# Mutating a minibinder against a STAS/SEC14 domain-containing protein

The site on this target, a STAS/SEC14 domain-containing protein from Hymenobacteraceae, mixes nonpolar side chains with charged and polar ones. A binder must cover the nonpolar surface without stranding the neighboring groups that need water or a partner. All structures and binding outcomes here are computed, and none has been measured.

Target sequence: MIHTRTEYAITGYDELLQGVFLRFLRKGTSEEFREANQRLLQTMREYSTQRVNLDVLHLGLVSPEDQRWMANLIIPRLAELAPNNYLYIAVVVPESTFTRLAMKSIEDMSNGKGICDYCQFPNLVEAKQWLFLQPSGVLVK

Starting 67-residue binder: DDDEEREIARILLRILRRALRRVRNSPGATPEEKEHAERQLRRLEDYMERNGIDPDEIEDEDEEEEQ

A model of the two together, with the target as the first chain:
């Protein structure tokens, strides 16, 4: 597994999954959130794949502005970099109803664009299991 | 953190191999789903070989976890 780690987040490429991932380790600022997502874009430039895993168990609140930024800028930019210009995005969310509703807002904005399947899961194992069954777009070995 | 990632990989390998075998053997699965499952099973096997993961270690839970 190849990754960049800070106190706020881990971003990298998962060789088993053949997907890119971003895992938040704590609550942070909008600037930390945006910086981590920019690193996710850079990982996608290096390891183009259709599979994206976002682990937001520890992320905390995401402002409506950052939700829109994810849905309107980051996710479309990731799709442009992906094989077939299409993504499969699995998000690991806490059981919190509030957090699930915020992630649902991003899901609704993103799925309506025809560039991804964006789905939520309660844990990392279920998220990766789902992603593993999706096309990766990664060329044969 | 590396220990957590390795533990998750082992759990995932166990679950994925079981689920993929069920799809491959399922009468309701389409030919495309079966072919995909077979490709993914080969990738899991290759991953285990590259990383020195014993396939028997992850198989131990399929039958014994059911009382």
């Amino acid at each position: 597994m190849i990754h960049t780690r800070t106190e706020y987040a881990i971003t990298g490429y998962d060789e088993l999954l053949q997907g890119v991932f971003l895992r938040f380790l704590r609550k942070g600022t909008s600037e930390e959130f945006r910086e981590a997502n920019q690193r996710l874009l850079q990982t996608m430039r290096e390891y183009s794949t259709q599979r994206v895993n976002l682990d937001v168990l520890h992320l905390g609140l995401v402002s409506p502005e950052d939700q829109r930024w994810m849905a309107n800028l980051i996710i479309p930019r990731l799709a442009e970099l992906a094989p077939n210009n299409y993504l499969y995005i699995a998000v690991v969310v806490p059981e919190s109803t509030f957090t699930r509703l915020a992630m649902k807002s991003i899901e609704d904005m993103s799925n309506g664009k025809g560039i991804c399947d964006y789905c939520q899961f309660p844990n990392l194992v279920e998220a990766k299991q789902w992603l593993f069954l999706q096309p990766s777009g990664v060329l044969v070995k | 953190d590396d220990d957590e990632e390795r533990e998750i990989a082992r759990i995932l390998l166990r679950i994925l191999r079981r689920a993929l075998r069920r799809v491959r053997n399922s009468p309701g699965a389409t030919p495309e789903e079966k072919e995909h499952a077979e490709r993914q099973l080969r990738r899991l096997e290759d991953y285990m070989e590259r990383n020195g993961i014993d396939p028997d270690e992850i198989e131990d839970e399929d039958e014994e976890e059911e009382q």

The binder's first helix lies against target L124, V125, K128, Q129, F132 and L133 and reaches the target's loop residue L16. Its second helix also meets target L16, F132 and L133. Mutations always refer to the binder, and each mutant is made from, and compared with, the best design so far.

## D1A+R43A

Binder D1 forms a salt bridge with target R5. Binder R43 hydrogen-bonds to target Q18 and the L16 backbone and rests against F132, close to the like-charged R51. Predicted binding is greatly reduced. The mutant cannot be placed reliably, plausibly because alanine supplies neither the charge nor the hydrogen bonds of the original side chains.

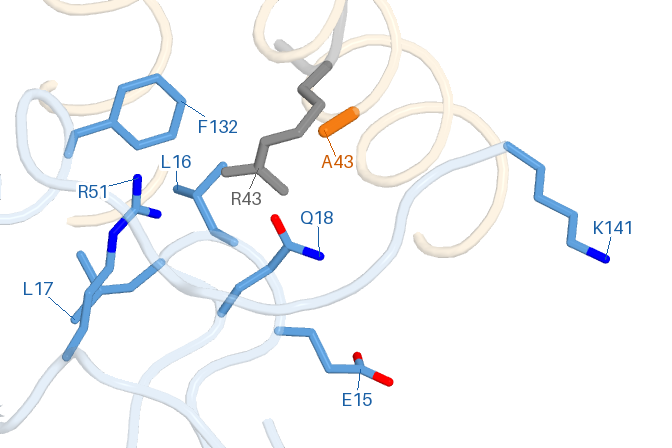
R43A near target L16, Q18, R51 and F132, with the old side chain gray, the new one orange and target residues blue. Each close-up shows one of several predicted models, with close polar atoms joined by dashes; a bond that most other predictions lack is treated as absent in the text.

## D1Y+L20I

Binder D1 pairs with target R5, while L20 contacts target F132 and L133. The mutant comes out behind in the prediction. Y1 leans on target M1 in place of the salt bridge, and I20 makes no lasting contact. Either loss could be responsible.

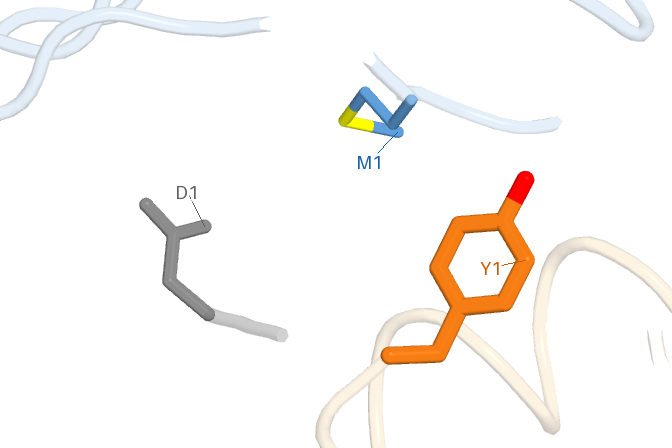
D1Y near target M1, with the old binder laid onto the new pose.

## L16N+L20P

Binder L16 touches target Q129 and F132, and L20 covers F132 and L133. The pair is predicted to destabilize the complex severely, and no dependable pose emerges. Asparagine brings a polar amide to an aromatic surface, while proline probably distorts the first helix.

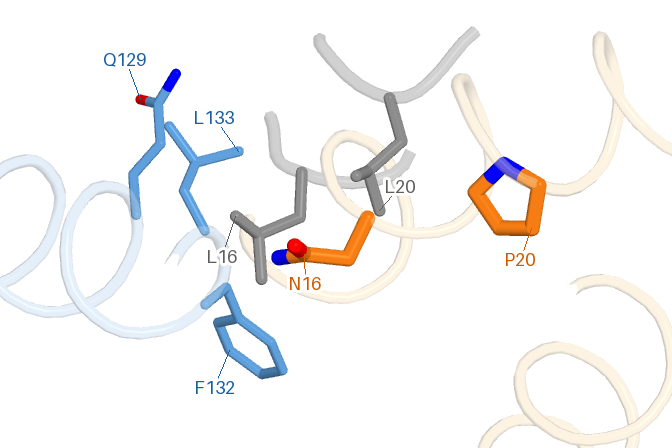
L16N+L20P near target Q129, F132 and L133.

## D2F+I15L+L20V

Binder D2 grazes target H3, I15 grazes V125 and Q129, and L20 sits against F132 and L133. Predicted affinity decreases. The placement is uncertain, so contacts cannot identify the cause, although valine has less reach than leucine and is less favorable in a helix.

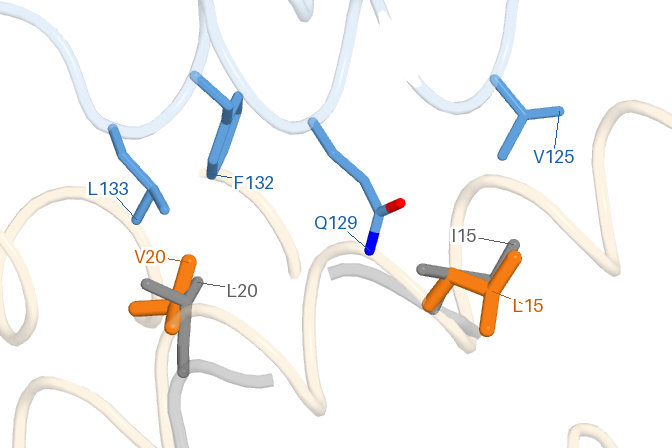
I15L+L20V near target V125, Q129, F132 and L133.

## H36M+R43S

Binder H36 touches target L133 and hydrogen-bonds to its backbone, while R43 bonds to target Q18 and the L16 backbone. Predicted binding is weaker, with no well-defined arrangement. Methionine cannot replace the histidine's hydrogen bond, and serine is probably too short to replace those of arginine.

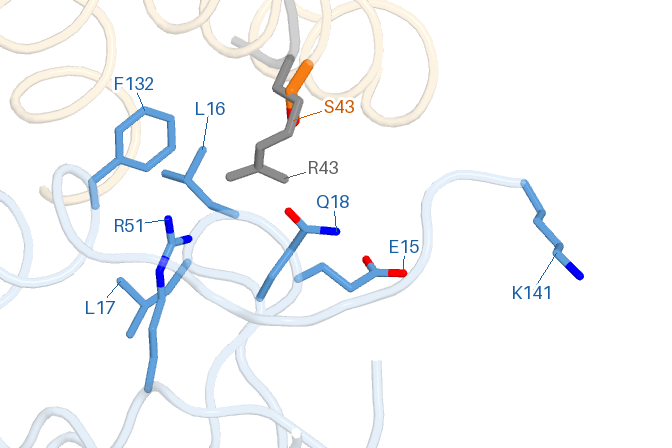
R43S near target L16, Q18, R51 and F132.

## D1N+A9K

Binder D1 is salt-bridged to target R5, and A9 lightly brushes target L16. Predicted binding is reduced. No trustworthy pose results, but the loss of a negative charge and the addition of a long, positive side chain could each be unfavorable here.

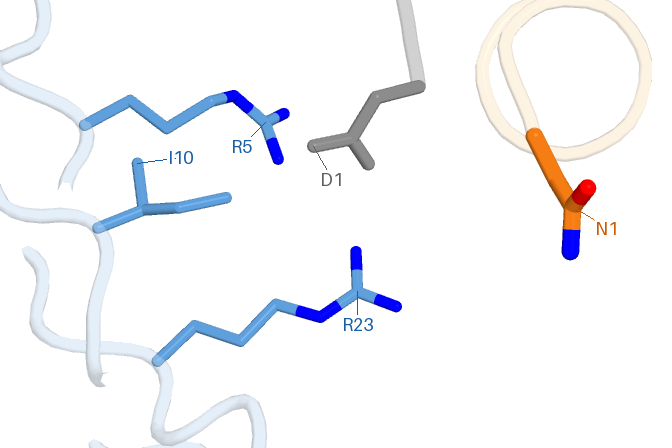
D1N near target R5, I10 and R23.

## E5R+I11M+L12Q

Binder E5 only skims target M1, whereas I11 and L12 both contact target V125, with L12 also touching K128. This mutant falls far behind in the prediction and has no settled position. Glutamine may suit the nonpolar V125 poorly, though the charge reversal and the flexible methionine could also contribute.

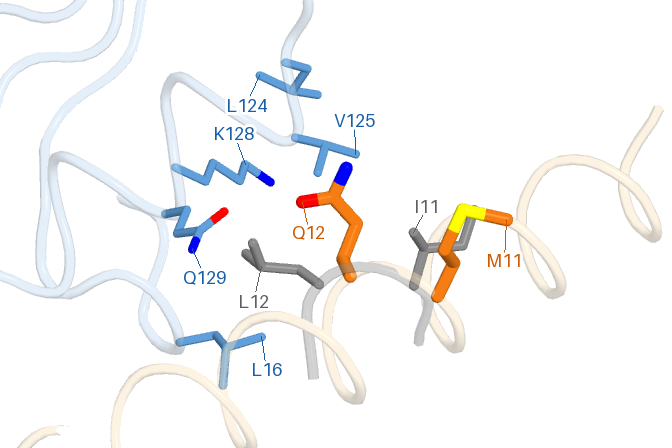
L12Q+I11M near target L16, V125 and K128.

## L12V+L13V

Binder L12 lies against target V125 and K128, and L13 against target L16. Predicted binding is greatly improved, making this the best design so far.

Both valines keep those contacts, and V12 also meets target L16. Elsewhere, binder L16 gains contact with target L133. Binder R43 trades its hydrogen bond to the target L16 backbone for bonds to the L17 and F132 backbones, and it still bonds to Q18 while no longer packing against it. The shorter, still nonpolar side chains may let the helices seat more snugly, but their individual effects are not separated.

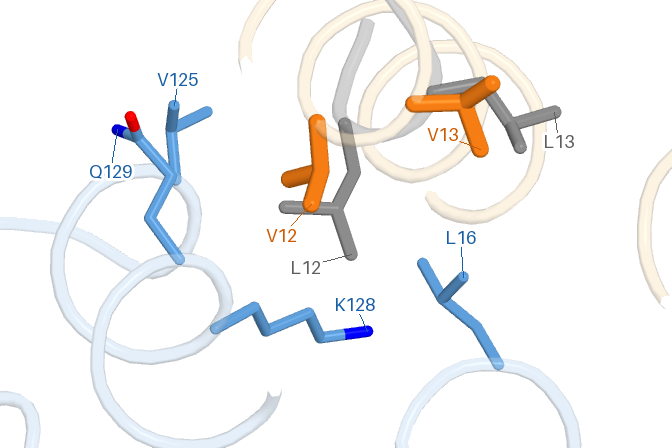
L12V+L13V near target L16, V125, K128 and Q129.

## D1E+R43W

Binder D1 still pairs with target R5, and R43 now bonds to target Q18 and the L17 and F132 backbones. Predicted affinity decreases sharply. The pose becomes unreliable, perhaps because a rigid indole cannot reproduce the arginine's spread of hydrogen bonds. Glutamate keeps the charge at position 1 but changes its reach.

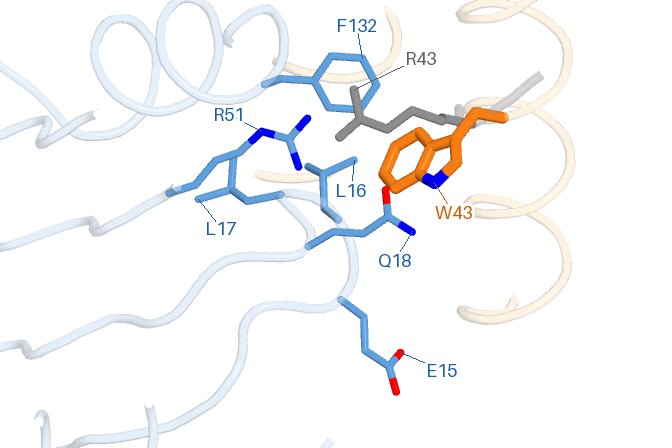
R43W near target L17, Q18, R51 and F132, with the mutant laid onto the earlier design's pose.

## I8A+I11Q+R50F

Binder I8 contacts target L124, I11 contacts V125, and R50 has only marginal contact with E15. Together the mutations are predicted to destabilize the complex markedly. Without a credible pose, the likeliest explanation is that a small alanine and a polar glutamine leave target L124 and V125 poorly covered.

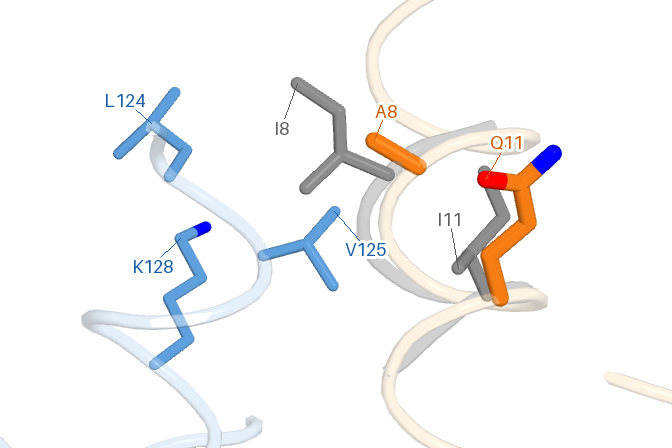
I8A+I11Q near target L124, V125 and K128, with the mutant laid onto the earlier design's pose.

## A9G+V13A+Y47F

All three binder residues border target L16: A9 faintly, V13 directly, and Y47 while also touching target E15. Predicted binding is much weaker, and the binder's position is unresolved. Each mutation removes atoms near this loop, and glycine may also loosen the helix.

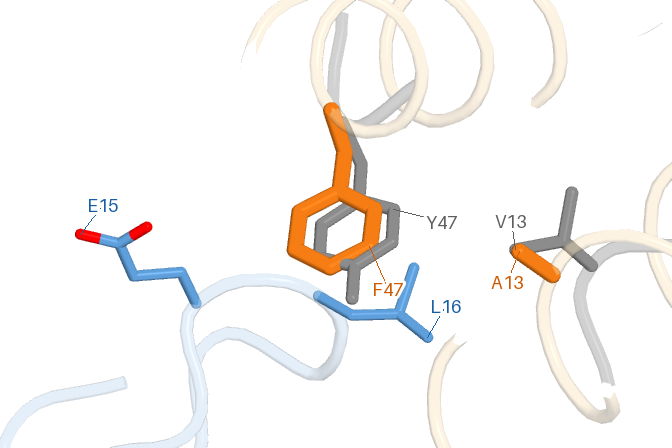
Y47F+V13A near target E15 and L16.

## D1E+R43N

Binder D1 holds the salt bridge to target R5, and R43 links target L17, Q18 and F132. The mutant comes out far behind in the prediction, again without a reliable placement. Asparagine can donate hydrogen bonds but probably lacks the reach. Every replacement of R43 fares poorly, which suggests a need for arginine, although each is accompanied by another mutation.

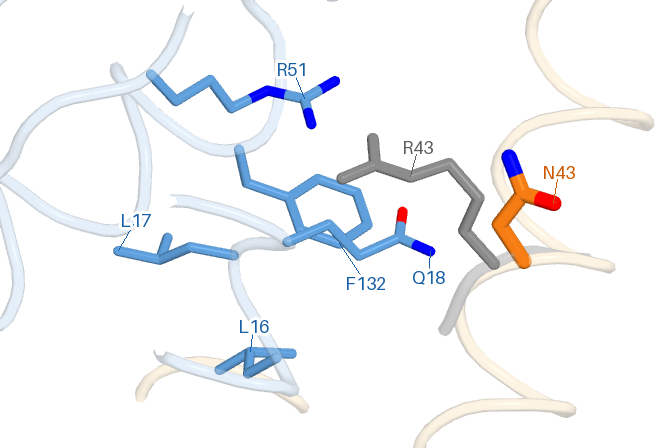
R43N near target L17, Q18, R51 and F132, with the mutant laid onto the earlier design's pose.

## E5D+A9N+Q40N

In the best design so far, binder E5 forms a salt bridge with target R23. Binder A9 grazes target L16, and Q40 just reaches F132 and L133. Predicted affinity increases, and these mutations are carried forward alongside the two valines.

D5 preserves the salt bridge, N9 rests against target L16 and hydrogen-bonds to K128, and N40 makes firmer contact with F132 and L133. Compact amides appear to suit these borders between nonpolar and polar surface, though the gain belongs to the set as a whole.

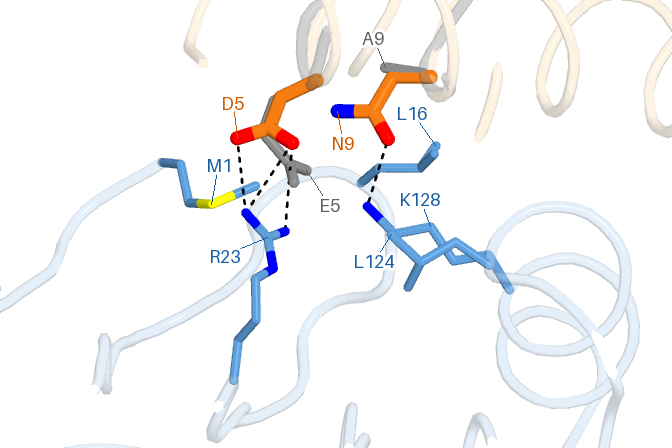
E5D+A9N near target L16, R23 and K128.

## I8V+N9D+L20F

Binder I8 contacts target L124, N9 touches target L16 and bonds to K128, and L20 now only brushes F132 and L133. Predicted binding is reduced.

The new contacts look favorable locally: V8 touches target L124 and K128, D9 forms a salt bridge with K128, and F20 meets F132 and L133. However, D9 also approaches the like-charged target D14. Binder N40 loses target L133, and R43 loses its hydrogen bonds to Q18 and the L17 backbone. These costs probably outweigh the additions.

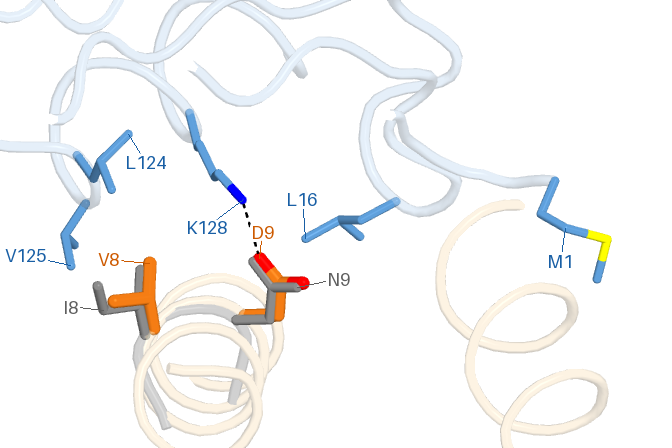
N9D+I8V near target L16, L124 and K128.

## D2A+R14K+E66A

Binder D2, R14 and E66 have no persistent contact with the target. Predicted binding is essentially unchanged, and the mutations are not kept. The replacements also stay clear of the interface, which likely explains the tolerance.

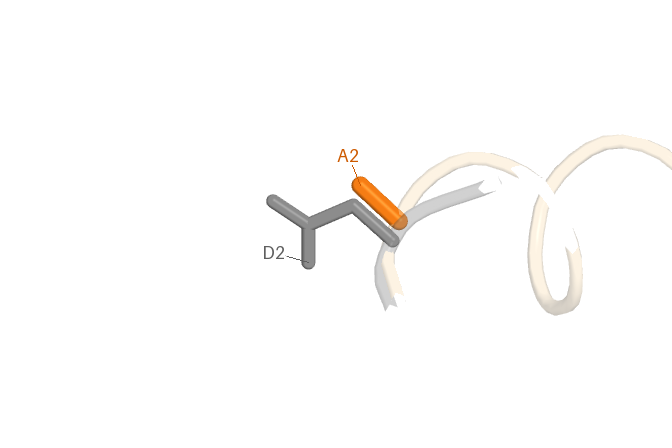
D2A, with no target residue close enough to be drawn.

## D5E+I15L

Binder D5 pairs with target R23, and I15 touches target Q129. The mutant comes out about level in the prediction, so the best design so far stands.

L15 keeps the Q129 contact. E5 retains the salt bridge, adds another to target K128 and touches M1, but it also nears the negative D14, which may offset those gains. Binder R43 again lies against target Q18. The result suggests that either acid serves at position 5.

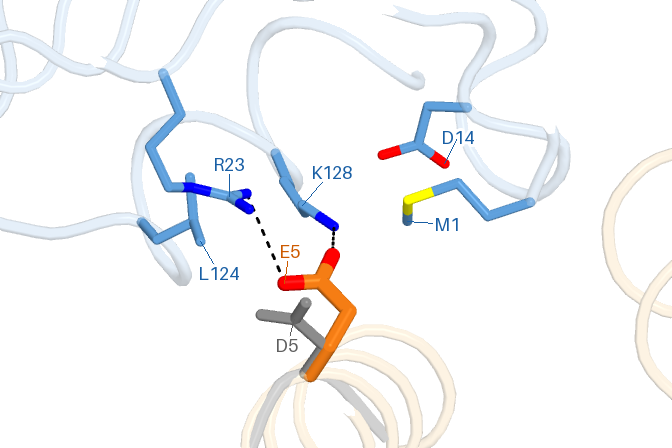
D5E near target M1, D14, R23 and K128.

## Final design

The best design overall carries E5D+A9N+L12V+L13V+Q40N. Its predicted binding is far stronger than that of the starting design, and its interface is modelled with confidence.

Final sequence: DDDEDREINRIVVRILRRALRRVRNSPGATPEEKEHAERNLRRLEDYMERNGIDPDEIEDEDEEEEQ

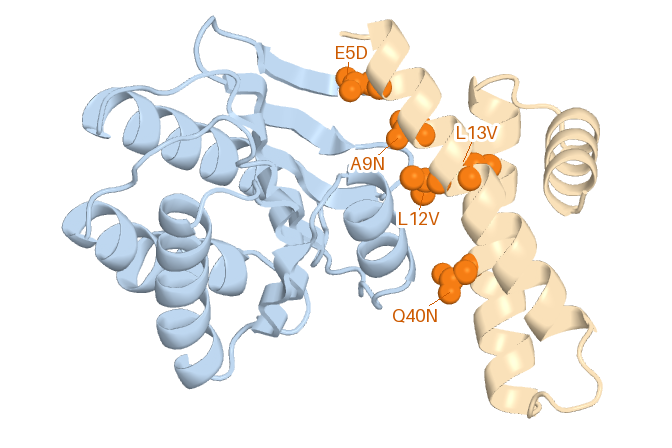
The final complex, with the target pale blue, the binder pale orange and side chains that differ from the start as orange spheres.

## What the predictions favor

The predictions favor a nonpolar face on the binder's first helix. Isoleucines at 8 and 11 cover target L124 and V125, valines at 12 and 13 meet target L16, and leucine at 16 covers Q129, F132 and L133. Position 15 appears to accept isoleucine or leucine. On the second helix, binder L44 rests against target F132, and Y47 against target E15 and L16.

Around this core, the favored residues are an acid at binder position 5 for target R23, asparagine at 9 for K128, and asparagine at 40 beside F132 and L133. Arginine at 43 reaches target Q18 and the L17 and F132 backbones, and is favored despite the nearby R51.

Because mutations are tested in groups, the cautions are inferences. The predictions argue against polar or very small side chains in the nonpolar core, proline in the first helix, and replacing binder R43 or L20. An added salt bridge to target K128 is also no guarantee of stronger predicted binding when the acid lies close to target D14.